Mutating a nanobody against a RelE/ParE family toxin

The target is a RelE/ParE family toxin from a type II toxin-antitoxin system in Planctomycetia, possibly just one domain of the protein.

Target sequence: MKYEVVLSLEAVEDVLRITITSQAKAEVVKAAKQIQEALCDDPAGAGEHLSEGLYFIDREPLRGFYTIDKDEMTVEIVQVKLV

Starting nanobody: QVQLVESGGGLVQAGDSLRLSCAASGRTRSILDMAWFRQAPGKEREFVAAINRKLGITYYADSVRGRFTISKDNAKNTVNLRMNSLKSEDTAIYYCAASKGVLIEDTFPPEEFDYWGQGTQVTVSS

Backbone model:
């Protein structure tokens, strides 16, 4: 059973802003999809624990910050930054 | 994981209007962007219009700008394409597509879309 990976409104805005200003737009779009794919199976194991309930994962040039809801089987990416 | 079903295609006359709908089901919360593509006989599939589900930002191919309007209904998980002032050149199979990725600024290559519908025929006679 796989998690559904969802981006918050802020995370979508982050990815869009980074993509628009990037000289390597295809790399940004690819990294965002790789983050989503990496979090489907074992989101707690795929990334690193940062603080209570919050994790992060890197797929260059992006870092995604996310939370896990085991009851709903969802991962929410709440913020995205350049690394 | 996501199924897309188009409806609303048919035969119309030049100058008429038509409304296409695309219903999404399954793991739809992961979908960021939805789009319409079309393919005329003997031609490659071409981008028509797209919309970002969260932000509502819309994009149009130059050939349809000002005539077509893409919109979403989040409550019904549908995306619609209202086509006004139809021309014979608009004759094609229209495909709904969906992506887990964020749309890039100026192109919408088909390989960026993860899910596709079966298509609905639109035929515009003079």
């Amino acid at each position: 059973m796989k998690y559904e990976v969802v981006l918050s409104l802020e995370a979508v805005e982050d990815v869009l802003r980074i993509t628009i200003t990037s000289q390597a737009k295809a790399e940004v779009v690819k990294a965002a999809k790789q983050i989503q794919e990496a979090l489907c199976d074992d989101p707690a194991g795929a990334g690193e624990h940062l603080s209570e309930g919050l994790y992060f994962i890197d797929r260059e040039p992006l870092r995604g910050f996310y939370t896990i809801d085991k009851d709903e089987m969802t991962v929410e990416i709440v913020q995205v930054k350049l690394v | 994981q996501v199924q897309l079903v188009e409806s609303g295609g048919g035969l119309v006359q030049a100058g008429d209007s038509l409304r296409l709908s695309c219903a999404a089901s399954g793991r739809t919360r992961s979908i960021l962007d939805m789009a319409w593509f079309r393919q005329a006989p003997g031609k490659e599939r071409e981008f028509v219009a797209a919309i970002n589900r969260k932000l509502g930002i819309t994009y149009y191919a130059d050939s349809v700008r000002g005539r077509f309007t893409i919109s979403k209904d989040n409550a019904k998980n549908t995306v619609n394409l209202r086509m006004n002032s139809l021309k014979s050149e608009d004759t094609a199979i229209y495909y709904c597509a969906a992506s887990k990725g964020v749309l890039i600024e100026d192109t919408f290559p088909p390989e960026e879309f993860d899910y596709w519908g079966q298509g609905t025929q639109v035929t515009v006679s003079s």

The site comprised a strand around target E4 to L7, helical stretches from L9 to Q36, and a few neighboring residues. Numbering is sequential along each chain, with no antibody scheme. All structures and outcomes here were computed, and none was checked experimentally.

Trial 1 made S30->I and K54->G in the starting design, the first parent. Binder S30 had a backbone hydrogen bond to target E4, while K54 bonded to the backbone of target L7 and touched V12. With both mutations included, the binder was predicted to fall far short of the parent. No reliable pose emerged, possibly because glycine cannot supply the lysine's contacts.

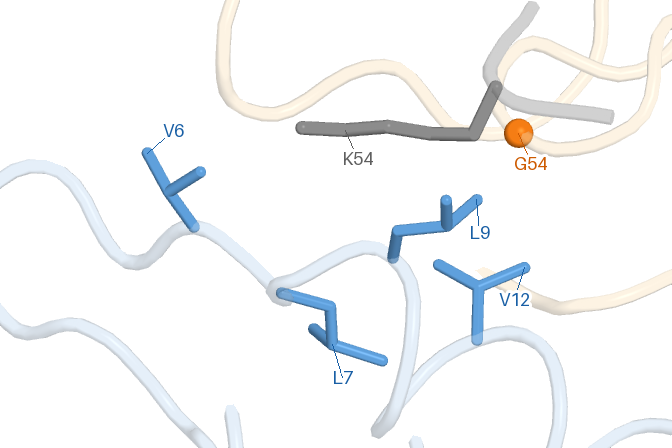
K54->G laid onto the parent's pose, with the old side chain gray, the new residue orange, and target V6, L7, L9 and V12 blue. Throughout, dashed lines are the polar contacts of just the one model drawn; only those that persist from model to model count as bonds in the text.

Trial 2 made R29->T and L32->D in CDR1, where R29 touched target E4 and V6, and L32 touched L7. Predicted affinity dropped sharply. The binder could not be placed with confidence, and putting a charge beside a leucine may have contributed.

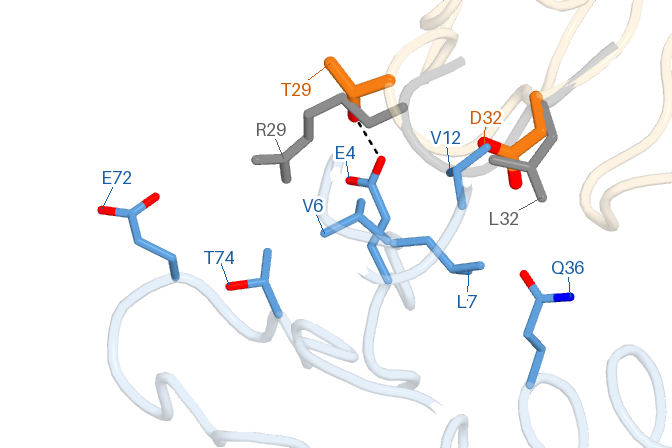
R29->T and L32->D near target E4, V6 and L7.

Trial 3 made R27->H and G101->D. Binder R27 bonded to the backbone of target K2 and lay against E4, while G101 grazed target K33. With these mutations, modelled affinity fell steeply. The pose was uncertain, but histidine may have lacked arginine's reach and charge.

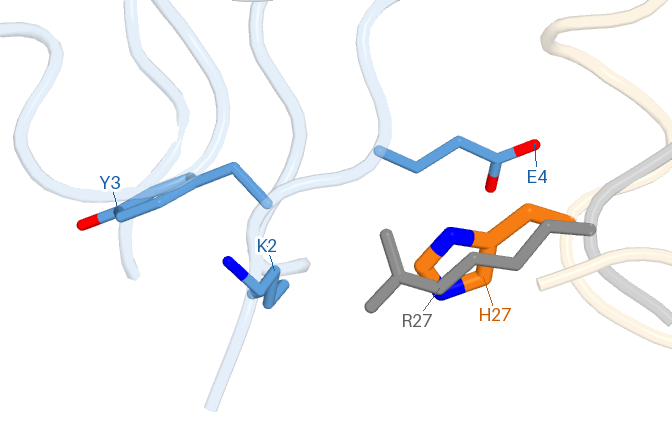
R27->H near target K2, Y3 and E4.

Trial 4 made G101->F and I104->V in CDR3, where G101 grazed target K33 and I104 rested on V29. The pair was predicted to enhance affinity and became the parent. F101 lay against target K33, Q36 and E37, and V104 met L16 and T19. The added packing plausibly outweighed a lost salt bridge between binder D114 and target K33.

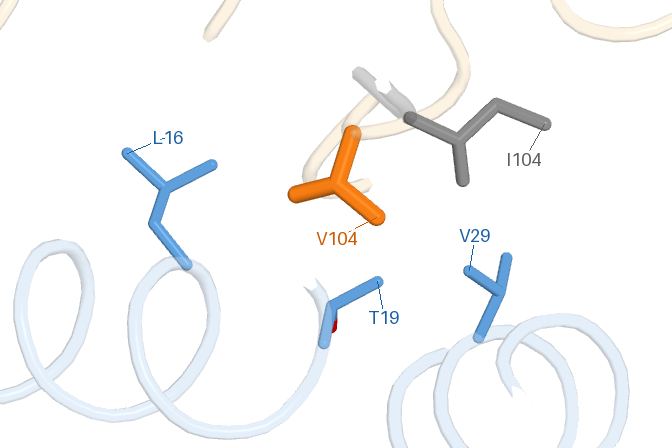
I104->V with target L16, T19 and V29.

Trial 5 made F101->Q and V102->M. Binder F101 covered target K33, Q36 and E37, and V102 touched V15 and L16. With these included, the binder was expected to track the parent closely, and the parent stayed. Q101 kept target K33 and hydrogen-bonded to Q36, while M102 added V12, perhaps compensating for the missing ring.

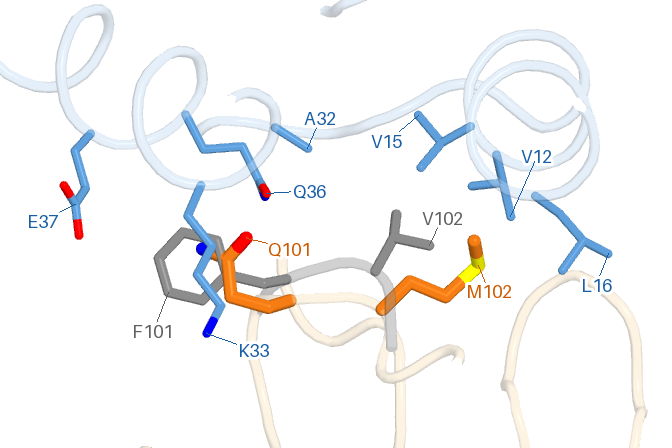
F101->Q and V102->M with target V12, V15, L16, K33 and Q36.

Trial 6 made R29->T and F101->W. Binder R29 held target E4 by a backbone hydrogen bond and a salt bridge, and F101 covered K33, Q36 and E37. Predicted affinity went far down, with no dependable pose. Both variants carrying T29 had fared badly, which cast suspicion on it, though tryptophan could also have been too bulky.

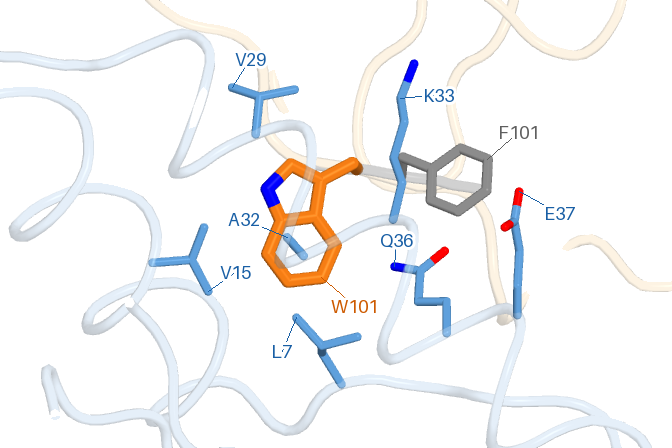
F101->W near target A32, K33, Q36 and E37.

Trial 7 made S30->R and L103->T. Binder S30 sat against target E4 with a backbone hydrogen bond, and L103 only brushed L16. Here computed affinity plunged. No trustworthy pose was available to explain it, although arginine might have crowded the target strand.

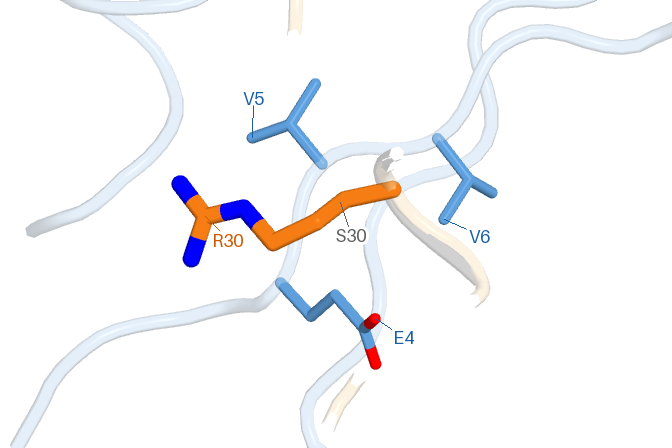
S30->R near target E4, V5 and V6.

Trial 8 made R27->H and L55->F. Binder R27 bonded to the backbones of target K2 and M73 and paired with E4, while L55 touched L9, V12, E13 and L16. The variant was predicted to lower affinity greatly, and its placement was unresolved. A second poor result with H27 suggested that the arginine mattered, without isolating it.

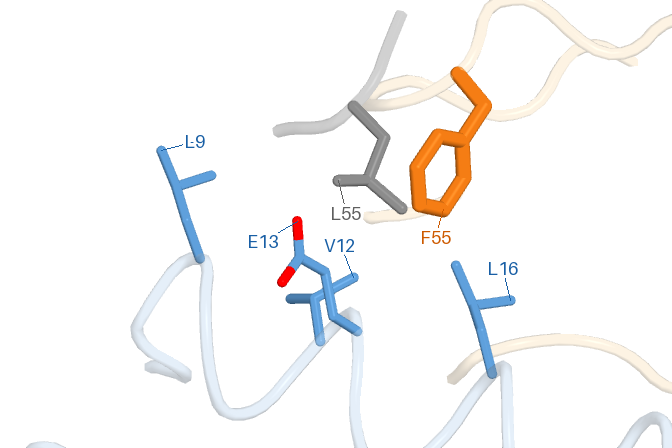
L55->F near target L9, V12, E13 and L16.

Trial 9 made L32->V and K100->R. Binder L32 touched target L7, and K100 had a backbone hydrogen bond to Q36. With both included, the binder was predicted to outbind the parent by a wide margin, and it replaced the parent. V32 now touched target V12, and R100 kept the bond to Q36. These modest shifts did not explain so large a gain.

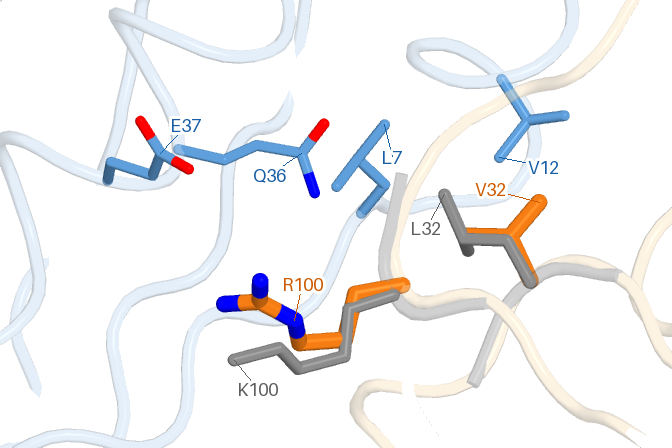
L32->V and K100->R with target L7, V12, Q36 and E37.

Trial 10 made N52->R and F101->V. Binder N52, in CDR2, skimmed target V12 and L16, and F101 rested on K33 and Q36. Predicted affinity fell heavily. R52 reached target L16, but V101 kept only K33, and binder K54 and V104 lost target V12 and L16 respectively. Valine was probably too short, or arginine displaced its neighbors.

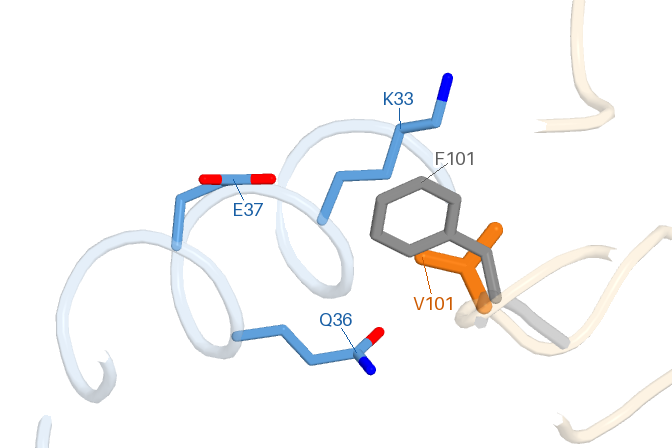
F101->V with target K33, Q36 and E37.

Trial 11 made D33->T and E112->N. Binder D33 had no consistent target contact, and E112 formed a salt bridge with target K33. With these mutations, modelled affinity climbed, giving a new parent. N112 hydrogen-bonded to target K33, while T33 still had no regular partner. Binder R100, F101 and L103 gained packing on target Q36, A32 and V29 respectively, though some other contacts went. Removing the acids may have let CDR3 settle against the helix.

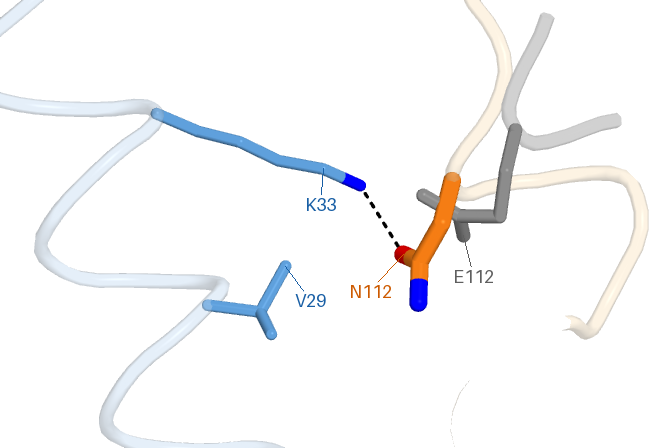
E112->N with target V29 and K33.

Trial 12 made T28->S and R29->F. Binder T28 lightly touched target E4, and R29 lay on V6. The pair was predicted to lower affinity. S28 made no lasting contact, F29 only grazed target E4 and V6, and binder R27 traded its bond to target K2 for a salt bridge with E4. The rigid ring apparently fitted the strand less well than flexible arginine.

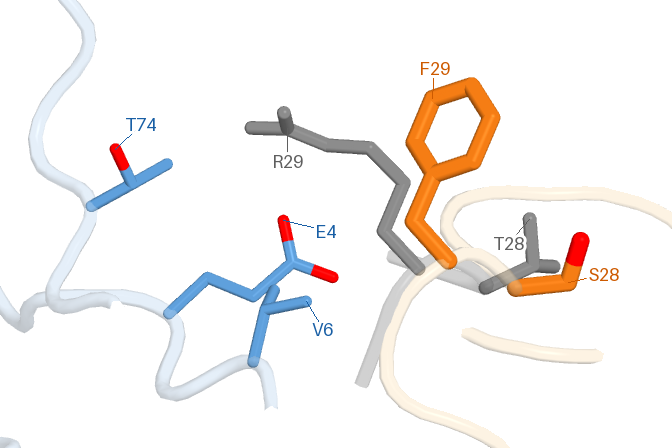
T28->S and R29->F with target E4, V6 and T74.

Trial 13 made S30->Q and L103->V. Binder S30 bonded to and touched target E4, and L103 rested on target V29. With both in place, the binder was expected to underperform the parent badly. Q30 kept serine's contacts, but V103 had no stable contact and binder T107 lost target K25, pointing tentatively to loosened CDR3 packing.

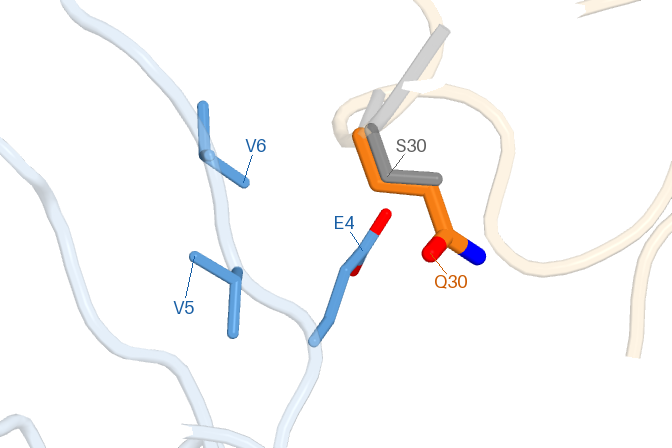
S30->Q with target E4, V5 and V6.

Trial 14 made R100->K and V104->L. Binder R100 lay against target Q36, and V104 nestled among T19, I20 and K25. Predicted affinity went down. K100 made a backbone hydrogen bond to target Q36, L104 kept only T19, and binder F101, L103 and T107 all lost some packing. Either mutation could have shifted the loop.

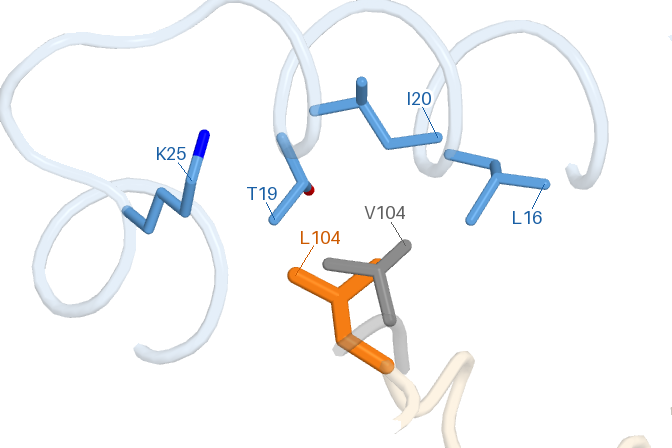
V104->L with target L16, T19, I20 and K25.

Trial 15 made L55->K and T107->L. Binder L55 touched target V12 and E13, and T107 touched K25 and V29. With these changes, computed affinity was about preserved, and the parent stayed. K55 lay along target L9, E13 and L16 and formed a salt bridge with E13, while L107 kept only K25. New charge pairing may have offset lost CDR3 packing.

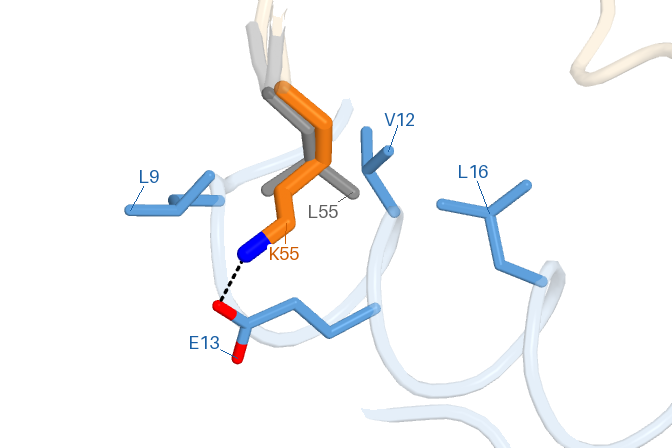
L55->K with target L9, V12, E13 and L16.

Trial 16 made R29->Y and R100->L, replacing arginines that rested on target V6 and Q36 respectively. The variant was predicted to be strongly affinity-lowering. Y29 scarcely reached target E4 and V6, and L100 held Q36 only by a backbone hydrogen bond. Lost side-chain packing at both sites was a plausible cause.

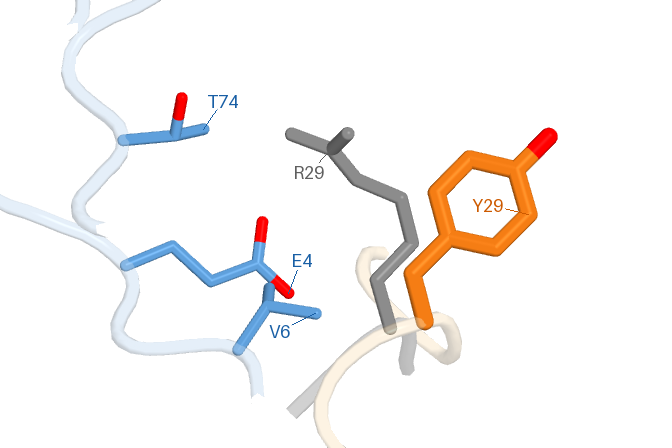
R29->Y with target E4, V6 and T74.

The best design came from trial 11 and carried L32->V, D33->T, K100->R, G101->F, I104->V and E112->N. It had a confidently modelled interface and was predicted to bind far better than the start.

Final sequence: QVQLVESGGGLVQAGDSLRLSCAASGRTRSIVTMAWFRQAPGKEREFVAAINRKLGITYYADSVRGRFTISKDNAKNTVNLRMNSLKSEDTAIYYCAASRFVLVEDTFPPENFDYWGQGTQVTVSS

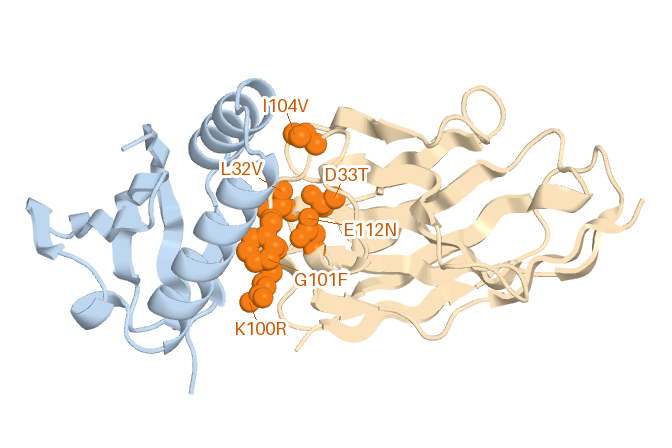
The final complex, with the target pale blue, the binder pale orange and the mutated side chains as orange spheres.

Since mutations always came in pairs, preferences at single positions remain inferences. Along the target's K2 to V6 stretch, the predictions favored long, flexible arginines at binder 27 and 29 and a small serine at 30. In CDR2 they favored keeping K54, which reached the backbone of target L7, while position 55 accepted leucine or lysine beside target E13.

On the helices, the predictions favored broad CDR3 packing: R100 on target Q36, phenylalanine or possibly glutamine at 101 across K33 and Q36, valine or methionine at 102 on V12, V15 and L16, leucine at 103 on V29, and a compact valine at 104 among T19, I20 and K25. Neutral N112 sufficed beside target K33, accompanied by binder V32 and T33. The predictions disfavored variants with histidine at binder 27, threonine or aromatics at 29, larger residues at 30, aspartate at 32 or 101, glycine at 54, valine or tryptophan at 101, or shorter side chains at 103.